Scientist: The target is a cupin domain-containing protein from Bacillaceae: MKLFRFAQEEGTLITQYDSHFKMTKLLANTGDVHMSCMYVNSGDCIGTHETTVPQLFLVVQGEGIVRGSDKQEMRVKAGEAAFWKAGEYHAARSETGMMAIVIEGLDIKPDQFMKEFLPTPTPETSLY

The starting nanobody, numbered sequentially along its chain, is: QVQLQESGGGLVQPGGSLRLSCAASGRTINDFFTSWFRQAPGKEREFVAVASPGGRQIFYADSVQGRFTVSRDDAKNTVYLQMNSLKPEDTAVYYCAIKDFQTKGPPKVYWGQGTQVTVSA

Co-folded model of the target and the binder:
């Protein structure tokens, strides 16, 4: 599992055509993709299972916990993403709720545009 | 409802070849992402290959890249795994899987029963 940032702090100010906004690029893909919006409400989870198609999990609102095959749990929040390659196990949960846009496809290269980060592992709490 | 049947497993010497088949019923195989996984004794199941709908894109695990090839026969509604230059470490039960994104509800993954491949001298 790899983690990425796409929050506006990582963004580029765009001034072309007399514009003023920040942009973070997510991906460029010319292959088949499926997109969904996942609402992981308070106490909800995505149960542990195998990743058969590579998956990018873009947190847009709220925060949660993600896990890969190494079973190490990592906290993610709005403006952060998890990526699971085919063959990894993946899971997610949220105590307070999160909304994520999920993109699944073969040619997803999140490191092409987004900065990878290595967060400190989530401390043991009663929430685990 | 989709059912998968793997076949073509067996015993082969190192350096040999086998072709695995995954026949689908219930829906056209072209509608799915199709995958091959394998599980060696005492190990977790591992990824081998995945193909996009219609086989437009194919991705392989590093351990099999250049030795294994995914193909399809649409008339038979079947996906193949051609395994060349087989090694003892390729010994496993091989599973096909499909992921159906066209369901009204959540995407569904269907697994076959598996076929045994044994590579030994």
């Amino acid at each position: 599992m790899k983690l990425f940032r796409f929050a506006q702090e990582e963004g580029t100010l765009i001034t072309q055509y007399d514009s003023h906004f920040k942009m973070t690029k997510l991906l460029a893909n010319t292959g088949d993709v499926h997109m969904s919006c996942m609402y992981v409400n308070s106490g909800d989870c995505i149960g542990t299972h195998e990743t058969t198609v590579p998956q990018l999990f873009l947190v847009v609102q709220g925060e949660g916990i993600v896990r890969g095959s190494d079973k190490q749990e990592m906290r993610v929040k709005a403006g952060e993403a998890a990526f699971w390659k085919a063959g990894e196990y993946h899971a997610a949960r949220s105590e307070t709720g999160m909304m994520a846009i999920v993109i699944e496809g073969l040619d997803i290269k999140p490191d092409q545009f987004m900065k990878e980060f290595l967060p400190t592992p989530t401390p043991e709490t009663s929430l685990y | 409802q989709v059912q998968l049947q793997e076949s073509g497993g067996g015993l082969v010497q190192p350096g040999g070849s086998l072709r695995l088949s995954c026949a689908a019923s219930g829906r056209t195989i072209n509608d799915f992402f199709t995958s091959w996984f394998r599980q060696a004794p005492g190990k977790e199941r591992e990824f081998v290959a995945v193909a996009s709908p219609g086989g437009r894109q194919i991705f392989y695990a590093d351990s099999v890249q250049g030795r294994f090839t995914v193909s399809r026969d649409d008339a038979k509604n079947t996906v193949y795994l051609q395994m060349n230059s087989l090694k003892p470490e390729d010994t496993a039960v091989y599973y096909c899987a499909i992921k159906d994104f066209q369901t009204k509800g959540p995407p569904k993954v269907y697994w076959g029963q598996g076929t045994q491949v044994t590579v030994s001298a």

Colleague: Every structure and outcome here reflects how a computational model sees the interface, and none is a laboratory measurement.

Scientist: The first candidate changes the binder's glutamine 57 to leucine, in CDR2. The glutamine hydrogen-bonds to the backbone of target Asp32. Is the result predicted to be a better or a worse binder?

Colleague: A worse one, in the prediction, so the starting design remains the incumbent. Leu57 rests against target Leu106, but the backbone bond is gone, and binder Ser52 also loses its hold on target Asp32. Leucine's side chain cannot hydrogen-bond, and the added nonpolar contact probably doesn't repay those losses.

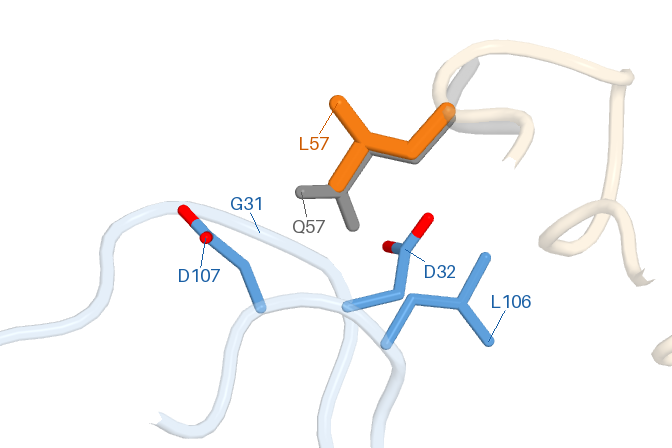
Glutamine 57 to leucine, with the old side chain in gray, the new one in orange, and target Gly31, Asp32, Leu106 and Asp107 in blue. Throughout, dashed lines are the polar contacts of just the one model drawn; the discussion ignores those that don't recur across predictions.

Scientist: Binder Pro53, also in CDR2, lies against target Asp32. Does changing proline 53 to tyrosine compromise modelled recognition of the target?

Colleague: No, predicted recognition improves, and this becomes the incumbent. Tyr53 keeps the Asp32 contact and reaches target His34, both touching it and hydrogen-bonding to it. The likely advantage is a long aromatic side chain with a polar tip, well suited to a histidine neighbour.

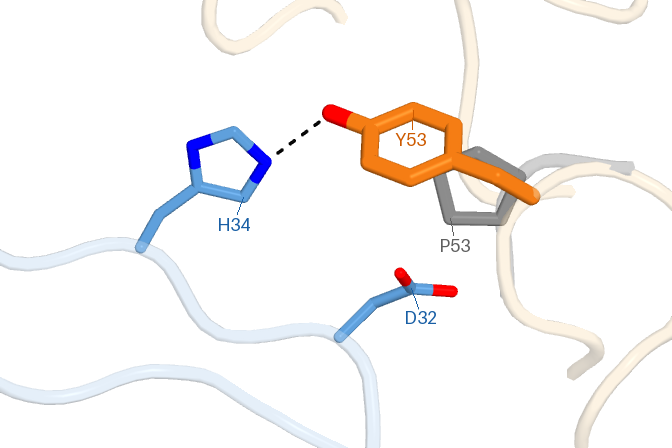
Proline 53 to tyrosine, beside target Asp32 and His34.

Scientist: In this incumbent, binder Gln57 touches target Gly31 and Leu106 while bonding to the Asp32 backbone. Is glutamine 57 to valine favourable or unfavourable for predicted binding?

Colleague: Unfavourable. Val57 retains only the Leu106 contact. A short, branched hydrocarbon seems to lack both the reach and the polar group needed to engage that target loop.

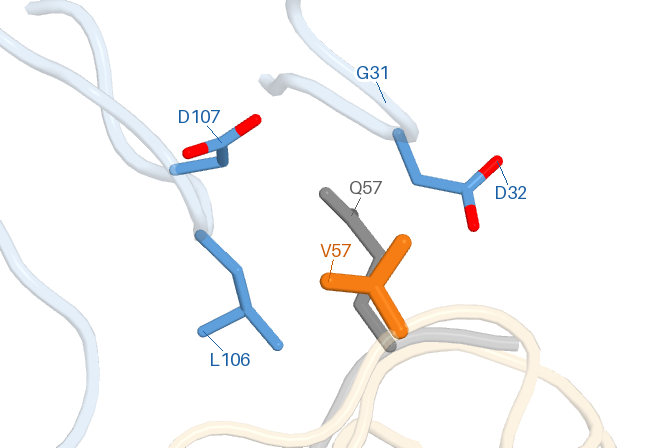
Glutamine 57 to valine, with target Gly31, Asp32, Leu106 and Asp107.

Scientist: Take serine 52 to alanine in the binder's CDR2, with proline 107 to serine in CDR3. The serine being replaced hydrogen-bonds to target Asp32 and sits against it and Leu106, while the proline only grazes target Glu104. Does the pair raise predicted binding?

Colleague: It doesn't; it lowers it. Ala52 keeps just Leu106, Ser107 makes no lasting contact, and binder Gln57 slips off target Gly31. Losing the hydroxyl that bonded to Asp32 is a plausible cause, though the two substitutions aren't tested separately.

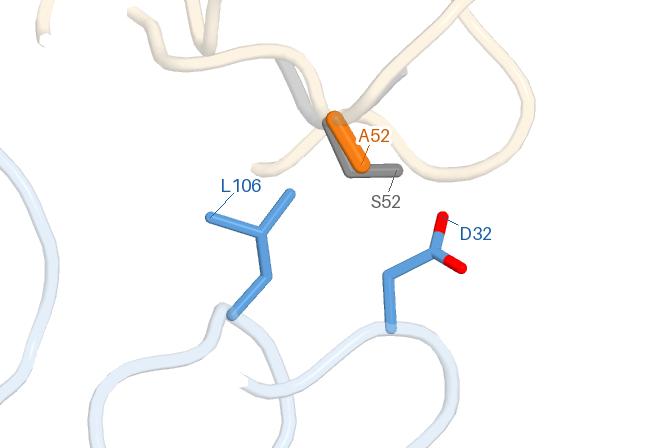
Serine 52 to alanine, with target Asp32 and Leu106.

Scientist: In CDR3, binder Lys99 leans on target Val53 and forms a salt bridge with Glu104. Would lysine 99 to asparagine be expected to bind any differently from the incumbent?

Colleague: Yes, more weakly, by the prediction. Asn99 trades both contacts for a hydrogen bond to target Thr52. In the binder's framework, Phe37 gains contact with target Glu50 as Trp111 loses it. In this setting, the new bond apparently doesn't cover what is given up.

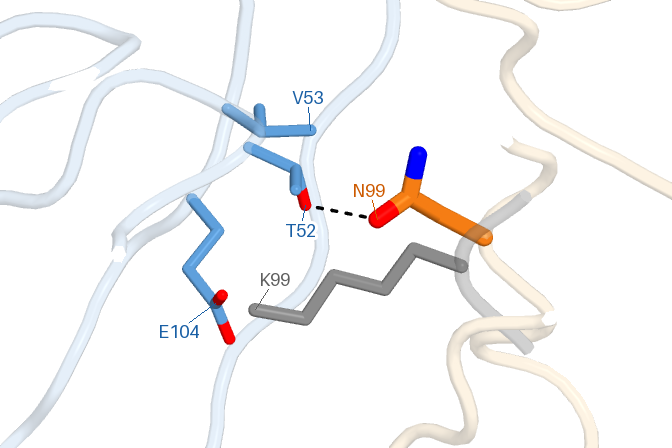
Lysine 99 to asparagine, with target Thr52, Val53 and Glu104.

Scientist: Binder Tyr53 touches target Asp32 and His34, and bonds to the histidine. Does tyrosine 53 to isoleucine make a better or a worse binder in the model?

Colleague: A far worse one is predicted. Ile53 only brushes Asp32 and loses His34 entirely. That suggests hydrophobic bulk alone is no replacement for tyrosine's length and hydroxyl.

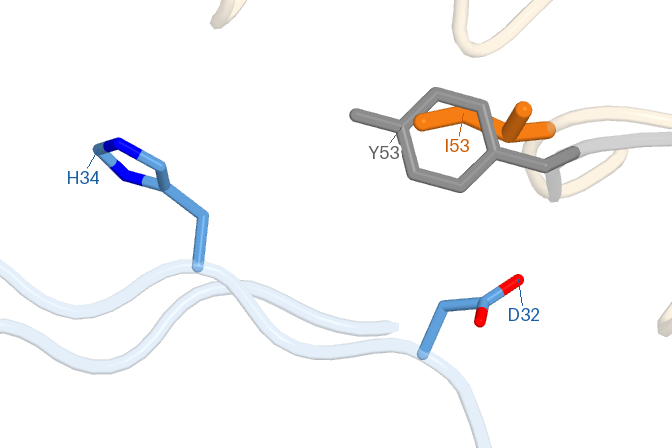
Tyrosine 53 to isoleucine, with target Asp32 and His34.

Scientist: Back at binder Lys99, with its contacts to target Val53 and Glu104, does lysine 99 to leucine compromise predicted recognition?

Colleague: Yes, it does. Leu99 sits against target His34 and Val53, but the salt bridge disappears, and binder Phe101 loses its own contact with Val53. Leucine may be competing with its neighbour for nonpolar surface while offering the glutamate nothing.

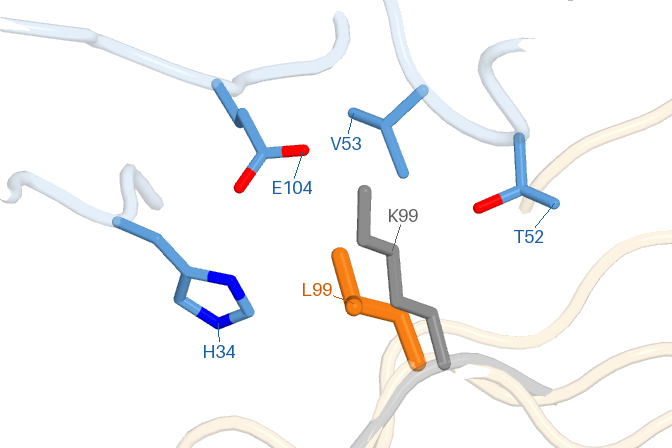
Lysine 99 to leucine, with target His34, Thr52, Val53 and Glu104.

Scientist: What about the binder's glutamine 57 to lysine, replacing the residue that meets target Gly31, Leu106 and the Asp32 backbone? Is that favourable or unfavourable?

Colleague: Unfavourable for computed binding. Lys57 keeps Leu106 and forms a salt bridge with target Asp107, but gives up Gly31 and the backbone bond. Leucine, valine and lysine all lose that bond and all fare worse, so it seems worth more here than a new charge pair.

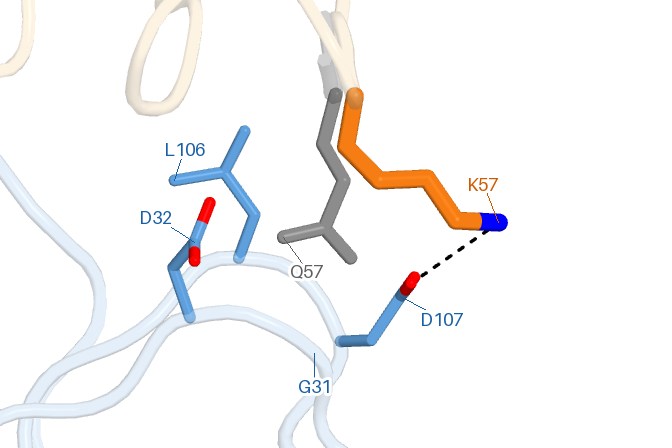
Glutamine 57 to lysine, with target Gly31, Asp32, Leu106 and Asp107.

Scientist: This candidate combines alanine 51 to valine with tyrosine 53 to lysine, both in CDR2. The alanine just reaches target Leu106, and the tyrosine engages target Asp32 and His34. Does that raise modelled binding?

Colleague: It doesn't; predicted binding falls sharply. The model finds no reliable placement for the nanobody, so there are no new contacts to interpret. Removing the tyrosine probably hurts, but the larger valine could also disturb the loop.

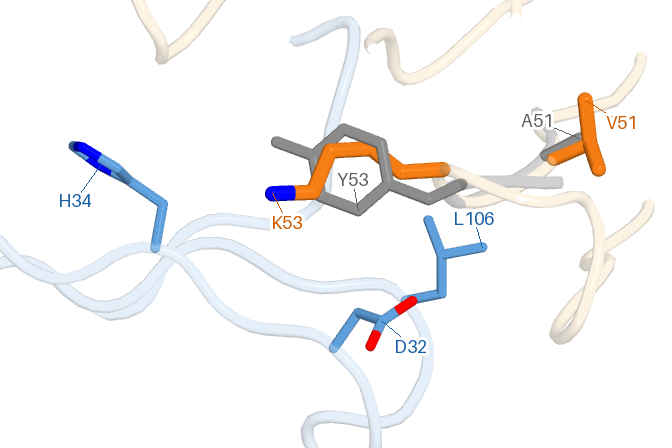
Tyrosine 53 to lysine and alanine 51 to valine, with target Asp32, His34 and Leu106.

Scientist: Now consider tyrosine 53 to phenylalanine, with phenylalanine 101 to histidine in CDR3. Binder Tyr53 meets target Asp32 and His34, and binder Phe101 lies against target His34, Val53 and Glu104. Would predicted binding differ from the incumbent's?

Colleague: Yes, it is expected to be much weaker. Phe53 keeps Asp32 but loses His34. His101 retains His34 and Glu104, adding a hydrogen bond to the glutamate, but loses Val53. Other binder residues shift too: Phe33 leaves target Asp32 and His34 and gains Gly105, Ser35 bonds to the backbone of target Thr52, and Lys99 presses against Glu104. I suspect the missing tyrosine hydroxyl, but this pair can't isolate its effect.

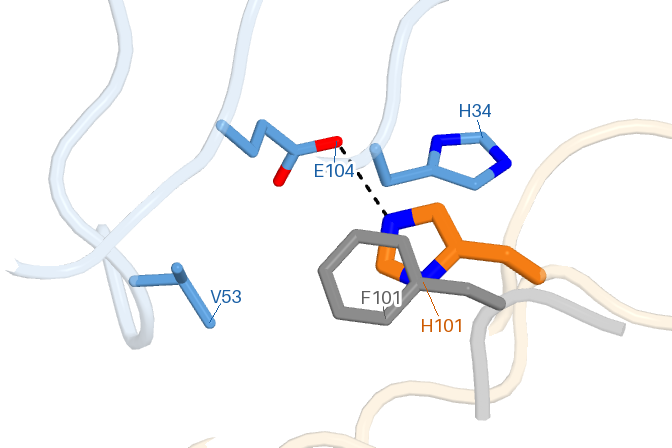
Phenylalanine 101 to histidine, with target His34, Val53 and Glu104.

Scientist: Tyrosine 53 to glutamine puts an amide where the binder's ring meets target Asp32 and His34. Is the prediction a better or a worse binder?

Colleague: A worse one. Gln53 makes only glancing contact with Asp32 and none with His34, although binder Ser35 gains a bond to the backbone of target Thr52. A flexible polar side chain apparently doesn't hold its tip where the rigid ring does.

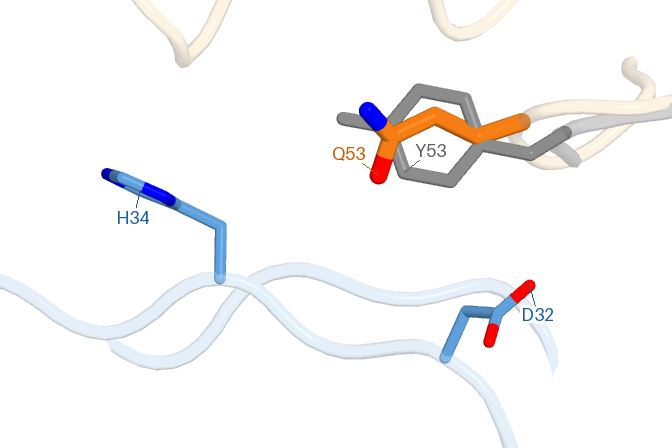
Tyrosine 53 to glutamine, with target Asp32 and His34.

Scientist: Suppose glutamine 57 to glycine comes with phenylalanine 101 to aspartate. The binder's glutamine contacts target Gly31, Asp32 and Leu106, and its phenylalanine covers target His34, Val53 and Glu104. Is modelled recognition compromised?

Colleague: Yes, severely. No dependable arrangement of the complex emerges, so contacts can't explain it. On general chemistry, glycine removes a side chain and loosens the loop, while aspartate could repel Glu104. Either or both might be responsible.

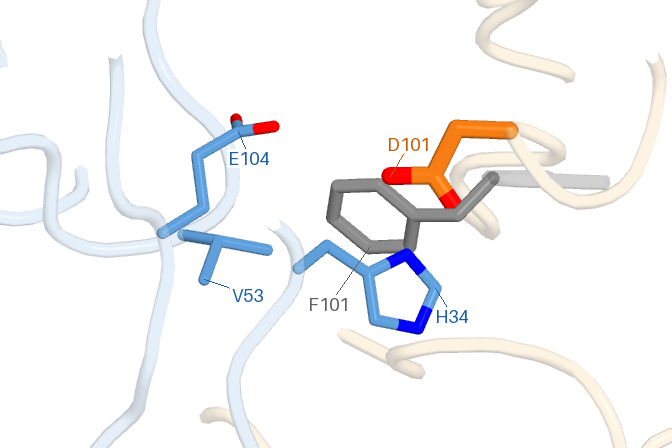
Phenylalanine 101 to aspartate, with target His34, Val53 and Glu104.

Scientist: And tyrosine 53 to asparagine, again at the binder's contact with target Asp32 and His34? Is that favourable or unfavourable?

Colleague: Strongly unfavourable for predicted binding, so Tyr53 stays. Asn53 scarcely reaches Asp32 and misses His34. Its shortness may be why the penalty exceeds glutamine's, though their own contacts look alike.

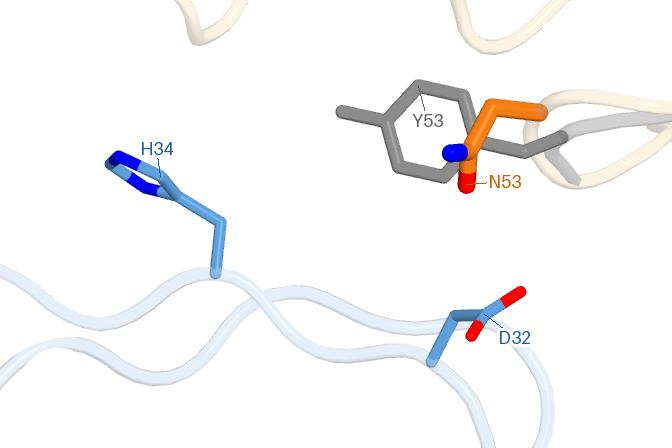
Tyrosine 53 to asparagine, with target Asp32 and His34.

Scientist: Binder Phe59, in CDR2, rests on target Leu106 and Asp107. Does phenylalanine 59 to leucine raise predicted binding?

Colleague: It does, and the new incumbent carries Leu59 alongside Tyr53. The leucine keeps Leu106 and no longer touches Asp107. A smaller aliphatic side chain may fit the target's leucine without crowding the charged aspartate, but the contacts alone don't establish why it helps.

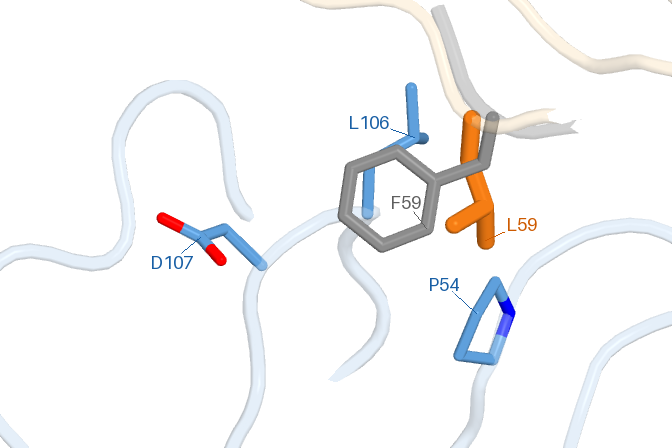
Phenylalanine 59 to leucine, with target Pro54, Leu106 and Asp107.

Scientist: Binder Thr28, in CDR1, has no consistent contact with the target. Would threonine 28 to serine bind any differently in the model?

Colleague: No, predicted binding is essentially the same, and the incumbent keeps its threonine. Ser28 doesn't engage the target either, so removing a methyl group there probably matters little.

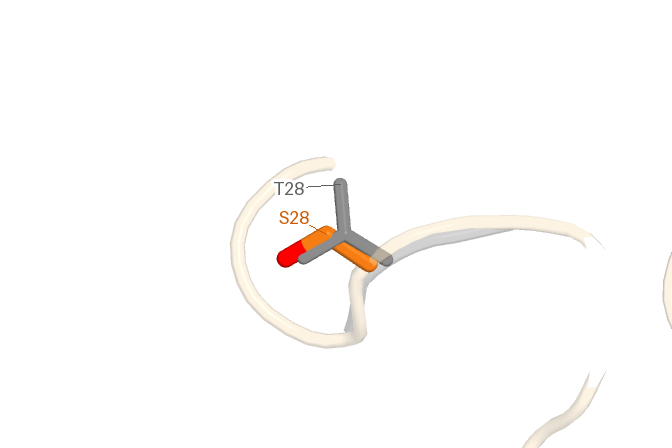
Threonine 28 to serine, with no target residue near enough to be drawn.

Scientist: Binder Lys108, in CDR3, also lacks a stable partner on the target. Does lysine 108 to glutamine give a better or a worse predicted binder?

Colleague: Neither; it stays comparable, and the substitution isn't kept. Gln108 finds no partner of its own. Binder Phe101 loses contact with target Val53 and Glu104 at no evident cost, which hints that those particular contacts are dispensable.

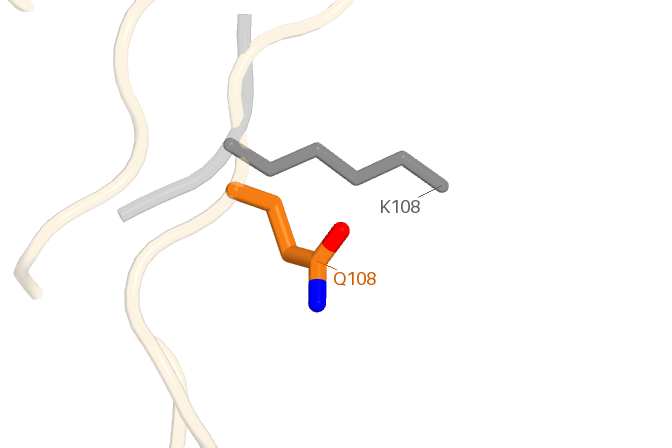
Lysine 108 to glutamine, with no target residue close enough to appear.

Scientist: Here CDR3 takes lysine 99 to asparagine together with valine 109 to threonine. In the incumbent, the lysine forms a salt bridge with target Glu104, and the valine sits against target Thr52. Does the pair compromise modelled recognition?

Colleague: No, predicted recognition improves, and both are carried forward. Asn99 lightly touches target His34, Thr52 and Glu104, and Thr109 just skims Thr52. Binder Phe101 leaves target Val53 and Glu104 and gains Ser36. These contacts don't clearly explain the gain, though CDR3 may settle differently. Asn99 alone fares worse in the earlier design with Phe59, and Thr109 is never tried alone, so neither gets individual credit.

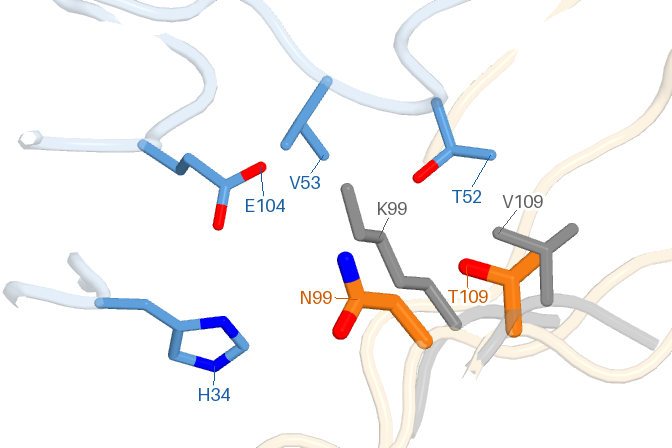
Lysine 99 to asparagine and valine 109 to threonine, with target His34, Thr52, Val53 and Glu104.

Scientist: Which design comes out best overall?

Colleague: That one, combining proline 53 to tyrosine, phenylalanine 59 to leucine, lysine 99 to asparagine and valine 109 to threonine. It is predicted to bind far better than the starting design, with a confidently modelled interface. Its sequence is: QVQLQESGGGLVQPGGSLRLSCAASGRTINDFFTSWFRQAPGKEREFVAVASYGGRQILYADSVQGRFTVSRDDAKNTVYLQMNSLKPEDTAVYYCAINDFQTKGPPKTYWGQGTQVTVSA

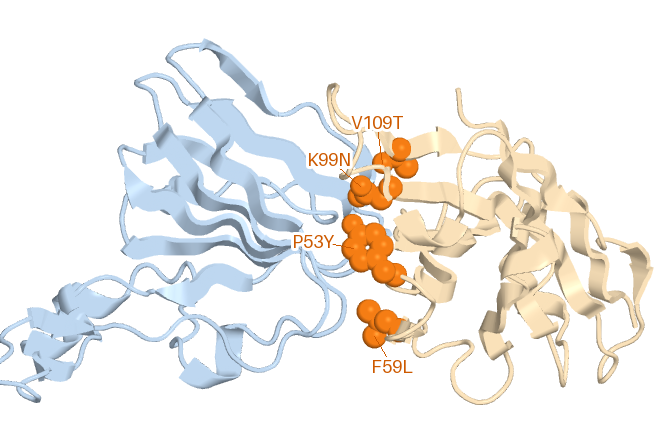
The whole final complex, with the target in pale blue, the binder in pale orange, and side chains that differ from the start as orange spheres.

Scientist: So what does this target want from a binder?

Colleague: The predictions favour well-placed hydrogen bonds from CDR2 around target Asp32 and His34. Binder position 53 does best with tyrosine, the only residue tried there that is seen to reach His34. Position 57 favours glutamine, which in the final design bonds to the backbone of target Thr30 and Asp32. Binder Ser52 adds a hydrogen bond to Asp32, and Arg56 a salt bridge.

Beside that polar cluster, target Leu106 is met by nonpolar binder residues Phe33, Val50 and Leu59, with leucine preferred to phenylalanine at 59. The framework covers the target's strands: binder Phe37 and Trp111 lie against target Glu50 and Thr52, binder Arg45 pairs with Glu50, and binder Phe47 and Glu44 touch target Ala86 and Tyr89 respectively. Those framework positions are never varied, so their preferences are unknown.

CDR3 depends more on context. The predictions favour Asn99 with Thr109 in the final design, where binder Phe101 lies against target His34 and Ser36, yet both lone replacements of Lys99 do worse. Both candidates that replace Phe101 fare very poorly, although each also alters CDR2. The substitutions at binder positions 28 and 108 offer nothing. Above all, the predictions argue against shortening Tyr53, or trading CDR2's hydrogen bonds for nonpolar contact or a new salt bridge.